Antibody recognition of an AbrB/MazE/SpoVT family protein

A phenylalanine sat on a helix just ahead of a run of charged residues in the target, an AbrB/MazE/SpoVT family DNA-binding domain-containing protein from Methanosarcinales. The binder was an antibody Fv.

Target sequence: MVDNEVKDFINREDRDFRVCTSCSGPVLVPLDMARAKPSDIEIKVGDNTLFVSIVMARYTRRIHKSMLDQYMWLLENGQGCELD

Starting binder: VH: EVQLQESGPSLVKPSQTLSLTCSVTGDSITSKHVSWIRKFPGNKLEYMGYITKSGDTFYHPSLKSRISITRDTSKNQYYLQLNSVTTEDTATYYCARGSMLYWGQGTSVTVSS VL: DIVLTQSPATLSVTPGDSVSLSCRASQSLDFLLHWYQQKSHESPRLLIKYIKIRMSGIPSRFSGSGSGTDFTLSINSVETEDFGMYFCQQRLSDFVTFGGGTKLEIK

Co-folded model of the target and the binder:
């Protein structure tokens, strides 16, 4: 369900993350960029929690490394629009 | 605002055990992993090992025969033991929390007879 | 172990100069390369994470670049407070490693 690169990243950051939607599609972000919602699916990753918006969970079965790559792009270029 | 403070002896004799404490304070409600790092007199940094939130330990292979990292979660304290020290273990010792975002001030340790 | 080789070991400059510090890795790091600054009598401070993302409060004269095995920290117009040690760090492996450091000093 979750790519190993994403699991390793979350554990090395020692933080909780959320998968949600950006202008450019799915993105993995820390909770200070997109707060978790009560409806989110929770996935335990080592000592941390990955929150997945219920919308994203309905459209994808896998949390891909590309969502992490999108986070890096977002950090470099800034948020041009709202995150879901 | 997480704060870390290393403490322990500033002078240790060769062959003895170096024991250091890292005290963690802050308003966070979650624990994170804690790492120990040392800086030698040549400004070289060495990652020594870490302890996870669940208490699992991971030591750098070069130190694993001499190092022990432990904790007391009720006191929010982490401990480093380094056995059989030599003058080569003279360094400033740091603890760091999370992905090494928060570092303590460091404590200087000299190993000398 | 992933080896990080920093060059030059020492960089002597006058305030106002622009400089580049090199870090080379023994294997590809993807984006897991970070830069720390340590001034005299201070603890290391994270400057740049993930190759090029400045931490909050870090002046824009600091920038990071590179990919794969070759990485660069650039300081545009060095200021007097910038003198000190600079370390690269990899977090790809279970055992974090640091480069040997570059000392930025006044000429």
């Amino acid at each position: 369900m979750v790519d190993n690169e994403v699991k390793d990243f979350i554990n090395r950051e020692d933080r909780d993350f959320r998968v949600c939607t950006s202008c450019s599609g799915p993105v993995l972000v820390p909770l200070d960029m997109a707060r978790a919602k009560p409806s989110d699916i929770e996935i335990k990753v080592g000592d941390n929690t990955l929150f997945v918006s219920i919308v994203m969970a309905r459209y994808t079965r896998r949390i891909h490394k590309s969502m992490l790559d999108q986070y890096m792009w977002l950090l470099e270029n800034g948020q041009g629009c709202e995150l879901d | 605002e997480v704060q870390l403070q290393e403490s322990g002896p500033s002078l240790v004799k060769p062959s003895q055990t170096l024991s250091l404490t890292c005290s963690v304070t802050g308003d966070s409600i979650t624990s994170k992993h804690v790492s120990w790092i040392r800086k030698f007199p040549g400004n070289k940094l060495e990652y020594m090992g870490y302890i996870t939130k669940s208490g699992d330990t991971f030591y750098h292979p070069s130190l694993k025969s001499r190092i022990s990292i432990t904790r007391d979660t009720s006191k929010n304290q982490y401990y480093l033991q380094l056995n059989s020290v030599t003058t080569e273990d003279t360094a400033t010792y740091y603890c760091a929390r999370g992905s090494m975002l928060y570092w303590g001030q460091g404590t200087s340790v000299t190993v000398s007879s | 172990d992933i080896v990080l080789t920093q060059s030059p070991a020492t960089l002597s400059v006058t305030p106002g100069d622009s400089v580049s510090l090199s870090c080379r890795a023994s294997q590809s790091l993807d984006f897991l390369l970070h830069w720390y600054q340590q001034k005299s009598h201070e603890s290391p401070r994270l400057l740049i994470k993930y190759i090029k993302i400045r931490m909050s409060g870090i002046p824009s004269r600091f920038s990071g670049s590179g990919s794969g095995t070759d990485f660069t920290l650039s300081i545009n117009s060095v200021e007097t407070e910038d003198f000190g040690m600079y370390f690269c760090q990899q977090r790809l492996s279970d055992f974090v490693t640091f480069g040997g450091g570059t000392k930025l000093e006044i000429k």

All structures and binding changes described here were computational predictions, not observations. Numbering runs sequentially along each chain, without an antibody scheme. Each design was made from the best so far, the incumbent, and compared with it. The starting binder could not be placed reliably on the target.

The first design combined light-chain Y50→E in CDR-L2 with light-chain D94→Y in CDR-L3, neither position having known contacts. Scored against the target, it showed a predicted loss in affinity and was dropped. Its placement remained uncertain, so contacts offered no explanation.

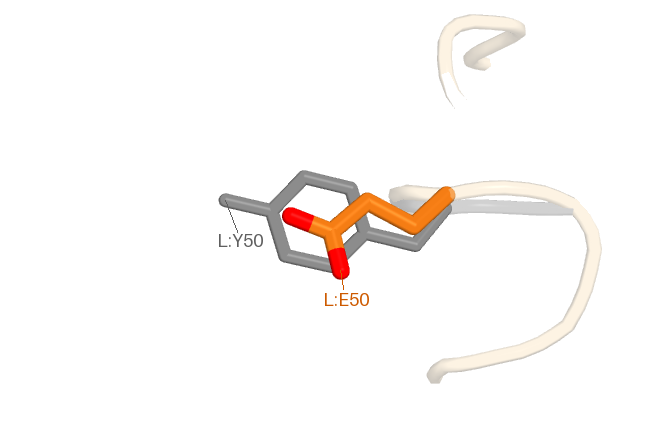
Light-chain Y50→E, with the old binder laid onto the new pose, the old side chain gray and the new orange; target residues, elsewhere blue, were too distant to draw. Here and below, any dashes link polar atoms that lie close in one sampled model; the text counts only contacts that most of the models share.

Light-chain F31→L exchanged a CDR-L1 ring, also without assigned partners, for a smaller aliphatic group. The predicted effect on affinity was detrimental, and the phenylalanine stayed. No trustworthy complex emerged to show why.

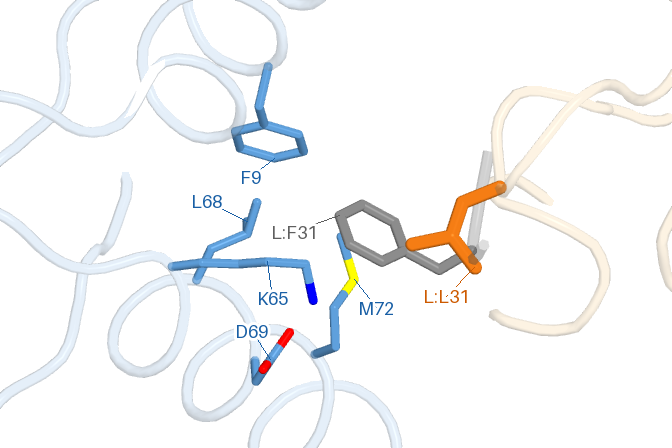
Light-chain F31→L, with target F9, K65, L68, D69 and M72.

Light-chain Y50→F removed a hydroxyl from the still unplaced CDR-L2. This probably left the binder holding the target more tightly, and the design became the incumbent. The ring now rested against target F9, M72 and L75, a nonpolar patch formed by two helices. Burying a hydroxyl there would plausibly have cost hydrogen bonds to water without replacing them.

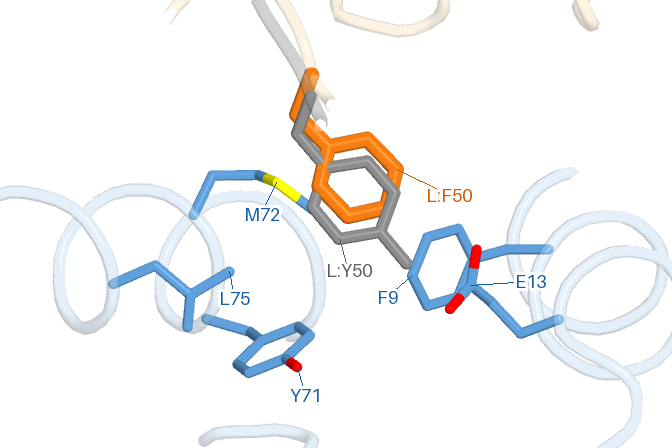
Light-chain Y50→F, with target F9, E13, Y71, M72 and L75.

Heavy-chain S31→I in CDR-H1 was paired with light-chain L32→M in CDR-L1. The serine had grazed target D14, and the leucine target F9. The variant scored with essentially no change in predicted affinity and was not kept. Methionine settled against target F9, while isoleucine found no lasting partner, so the effects may have been small or offsetting.

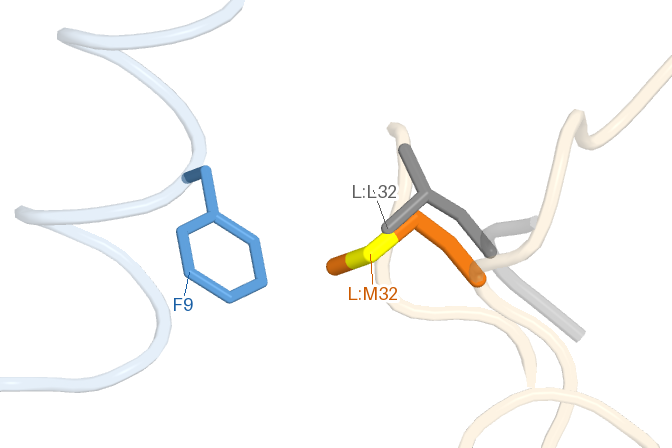
Light-chain L32→M, with target F9.

Light-chain F50→H and D94→N altered the ring lying on target F9, M72 and L75 and the carboxylate salt-bridged to target R12. The computed effect on affinity was severely detrimental, and the incumbent stood. The binder could no longer be placed with confidence. A polar ring on a nonpolar patch and a lost charge pair were both plausible causes.

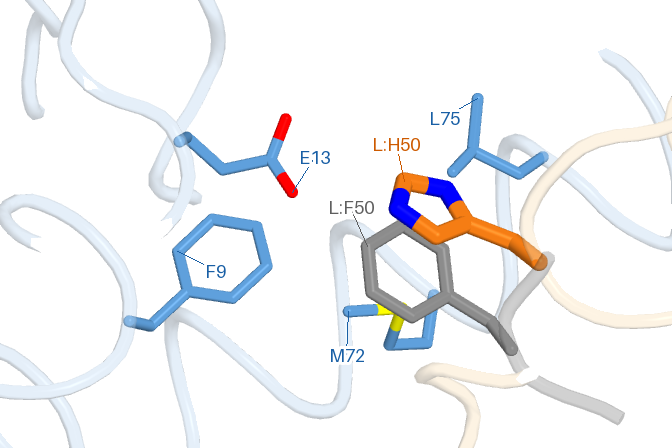
Light-chain F50→H, with target F9, E13, M72 and L75.

Heavy-chain K32→R in CDR-H1 came with heavy-chain S99→W in CDR-H3. The lysine had leaned on target D14 and hydrogen-bonded to its backbone, while the serine lay against target E13. The pair was predicted to leave the binder binding far less tightly and was rejected. No dependable pose remained. Tryptophan may have been too bulky beside the target loop, although this design could not separate the substitutions.

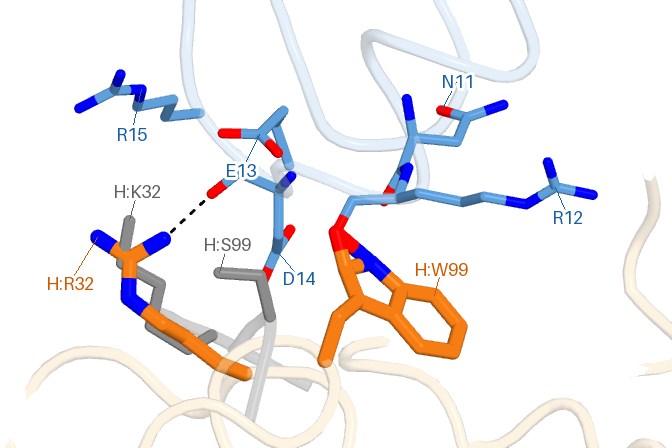
Heavy-chain S99→W and K32→R, with target N11 through R15.

Light-chain F50→L placed an aliphatic side chain where the ring had met target F9, M72 and L75. Scoring gave a large loss in predicted affinity, and phenylalanine was retained. The pose again became uncertain. Since tyrosine had also fared worse, the patch appeared to need a side chain both aromatic and nonpolar, presumably for its broad, flat face.

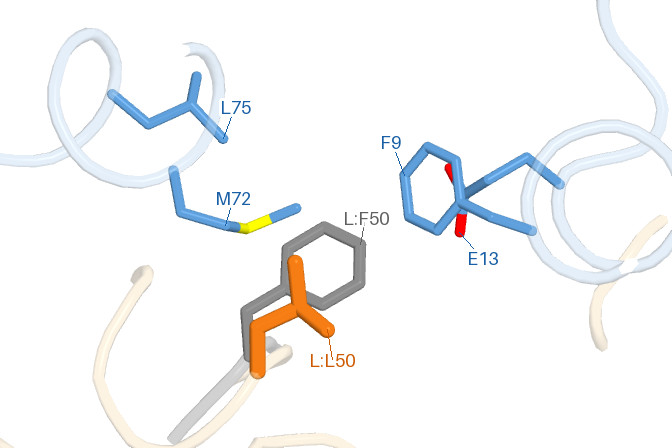
Light-chain F50→L, laid onto the earlier design's pose, with target F9, E13, M72 and L75.

Heavy-chain K32→R was then made alone, replacing the lysine that contacted target D14 and its backbone. No appreciable effect on affinity was expected, and the incumbent remained. Arginine only brushed target D14. Its tolerance here pointed to tryptophan as the likelier source of the earlier pair's loss.

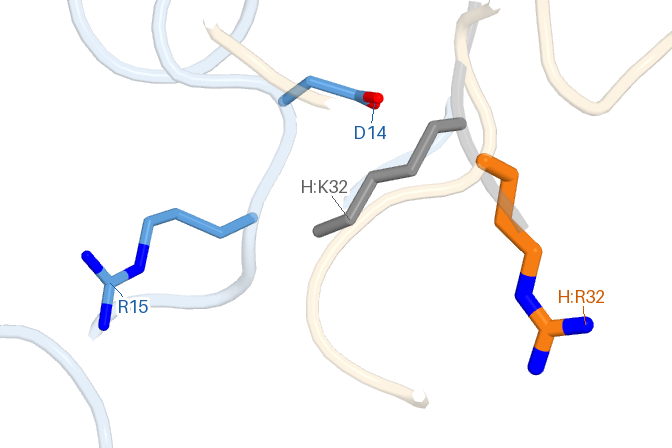
Heavy-chain K32→R, with target D14 and R15.

Heavy-chain H33→R changed the neighbouring CDR-H1 residue, which had rested on target D14 and hydrogen-bonded to it through its own backbone. The modelled binder bound more tightly and became the incumbent. Arginine kept both contacts, adding a salt bridge to target D14 and a hydrogen bond to the backbone of target N11. These apparently outweighed losses elsewhere: the packing of heavy-chain K32 on target D14, and backbone hydrogen bonds from heavy-chain K53 to target D47 and from light-chain R91 to target R12.

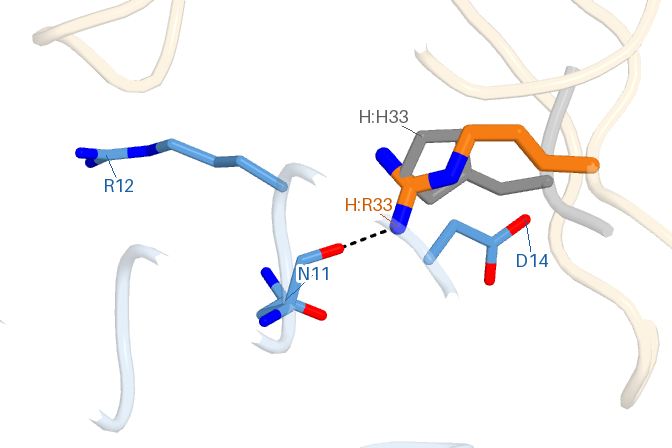
Heavy-chain H33→R, with target N11, R12 and D14.

Heavy-chain R33→M, T52→S and S99→P were made together. The arginine had engaged target N11 and D14, the CDR-H2 threonine had hydrogen-bonded to target D47, and the serine had touched target E13 and bonded to its backbone. Against the target, the variant registered a computed loss in affinity and was discarded. The new serine preserved the bond to target D47, but methionine and proline merely packed against target D14 and E13, respectively. Heavy-chain K53 traded a hydrogen bond to the backbone of target D47 for contact with target D14. The lost polar interactions were a likely cause.

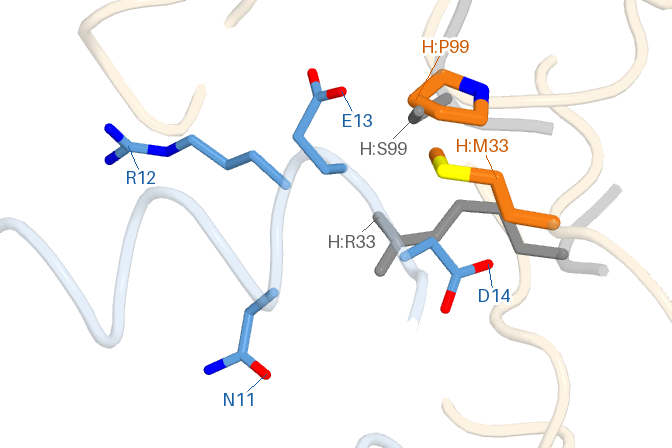
Heavy-chain R33→M and S99→P, with target N11 through D14.

Heavy-chain T52→S and S99→P were next combined with heavy-chain K32→R. The threonine and serine had the contacts just described, and the lysine by now only skimmed target D14. The predicted effect on affinity was beneficial, and all three were carried forward. Arginine hydrogen-bonded to the backbone of target E13 and D14, despite approaching the like charge of target R15. Serine held target D47, and proline lay against target E13. No single substitution could be credited, but the comparison suggested that removing heavy-chain R33 had hurt the preceding design.

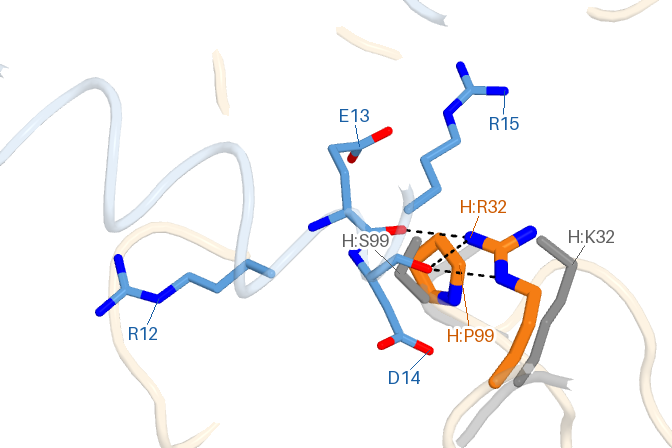
Heavy-chain K32→R and S99→P, with target R12 through R15.

Light-chain F31→K and L92→Y replaced a ring that covered target F9, L68 and M72 and a CDR-L3 leucine whose backbone bonded to target R12. The binder was predicted to bind about as tightly, so neither was adopted. Tyrosine kept the backbone bond, while lysine lay along target M72 and formed a salt bridge with target E76. The charge pair may have compensated for lost nonpolar contact.

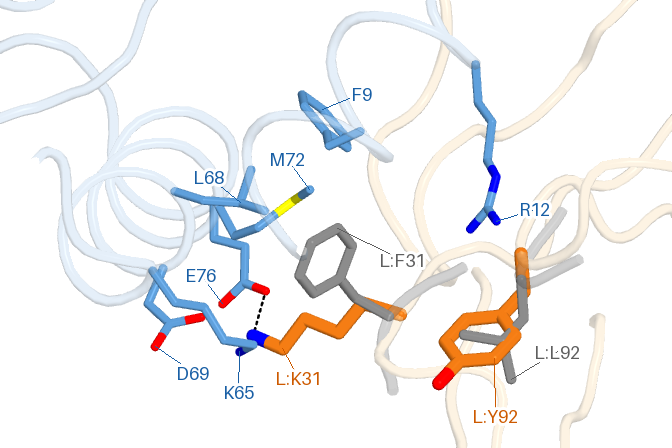
Light-chain F31→K and L92→Y, with target residues including F9, R12, M72 and E76.

Light-chain F31→Y and L32→S altered the same ring and the adjacent leucine, which now packed against target F9. The variant scored a predicted gain in affinity and became the incumbent. Tyrosine contacted target M72 and D69 and hydrogen-bonded to the latter, while serine just reached target R12. A hydroxyl plausibly suited this edge of the patch because a carboxylate could accept its bond, though the smaller neighbour may also have helped.

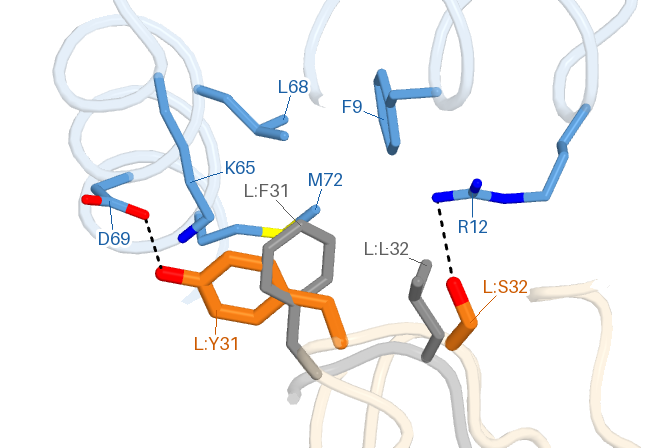
Light-chain F31→Y and L32→S, with target residues including F9, R12, D69 and M72.

Light-chain Y31→L and S32→T exchanged the tyrosine on target D69 and M72 and the serine near target R12. The expected effect on affinity was strongly detrimental, and the incumbent was kept. Leucine retained only target M72, while threonine touched target R12 as lightly as serine had. Loss of the ring and its hydrogen bond seemed the likelier cause, consistent with leucine's earlier showing here.

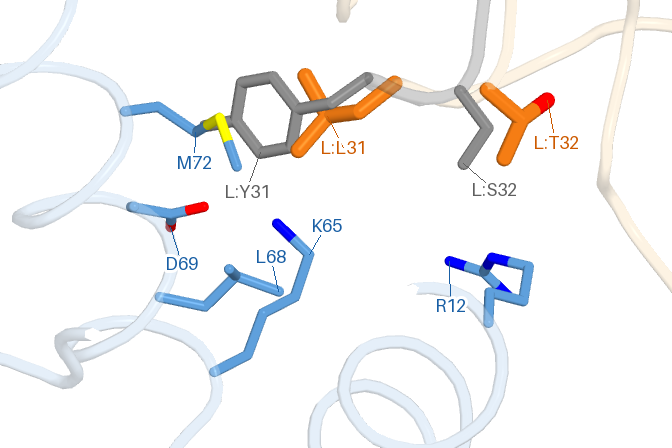
Light-chain Y31→L and S32→T, with target R12, K65, L68, D69 and M72.

Heavy-chain L101→E in CDR-H3 and light-chain S93→T in CDR-L3 changed residues without persistent target contacts. The pair was predicted to leave the binder binding more tightly and was retained. Glutamate sat near the like charge of target E13, threonine grazed target R12, and light-chain L92 lost its backbone bond to that arginine. These contacts did not explain the gain.

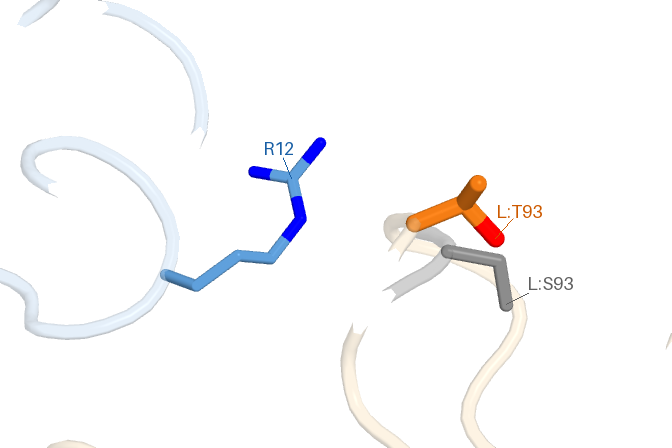
Light-chain S93→T, with target R12.

This design was the best overall, with a confidently modelled interface and predicted binding far better than at the start.

Final binder: VH: EVQLQESGPSLVKPSQTLSLTCSVTGDSITSRRVSWIRKFPGNKLEYMGYISKSGDTFYHPSLKSRISITRDTSKNQYYLQLNSVTTEDTATYYCARGPMEYWGQGTSVTVSS VL: DIVLTQSPATLSVTPGDSVSLSCRASQSLDYSLHWYQQKSHESPRLLIKFIKIRMSGIPSRFSGSGSGTDFTLSINSVETEDFGMYFCQQRLTDFVTFGGGTKLEIK

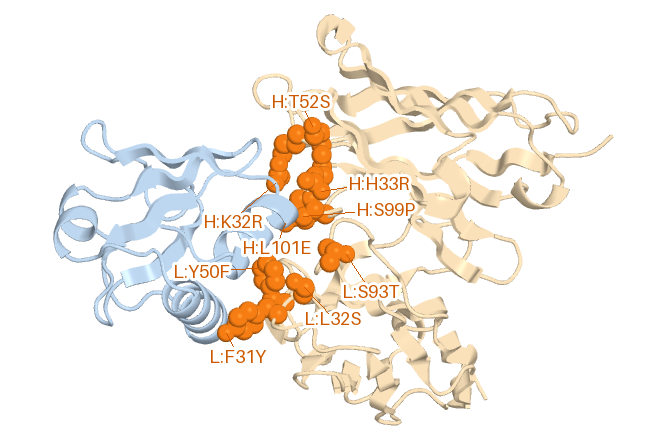
The final complex, with the target pale blue, the binder pale orange and side chains differing from the start as orange spheres.

On the target's helical patch, the predictions favored two aromatic residues: light-chain F50 against target F9, M72 and L75, and light-chain Y31 offering its hydroxyl to target D69. Along target N11 to D14 they favored long, positive hydrogen-bond donors, most clearly heavy-chain R33, with heavy-chain R32 also salt-bridging target D14 in the final model. Heavy-chain S52, K53 and S54 supplied hydrogen bonds to target D47. Light-chain D30, K52, R91 and D94 paired with the opposite charges of target K65, E76, E13 and R12, respectively, though none was tested alone. The predictions disfavored polar or aliphatic replacements at light-chain 50 and leucine at light-chain 31 and, less certainly, a bulky residue at heavy-chain 99 or loss of the positive charge at heavy-chain 33.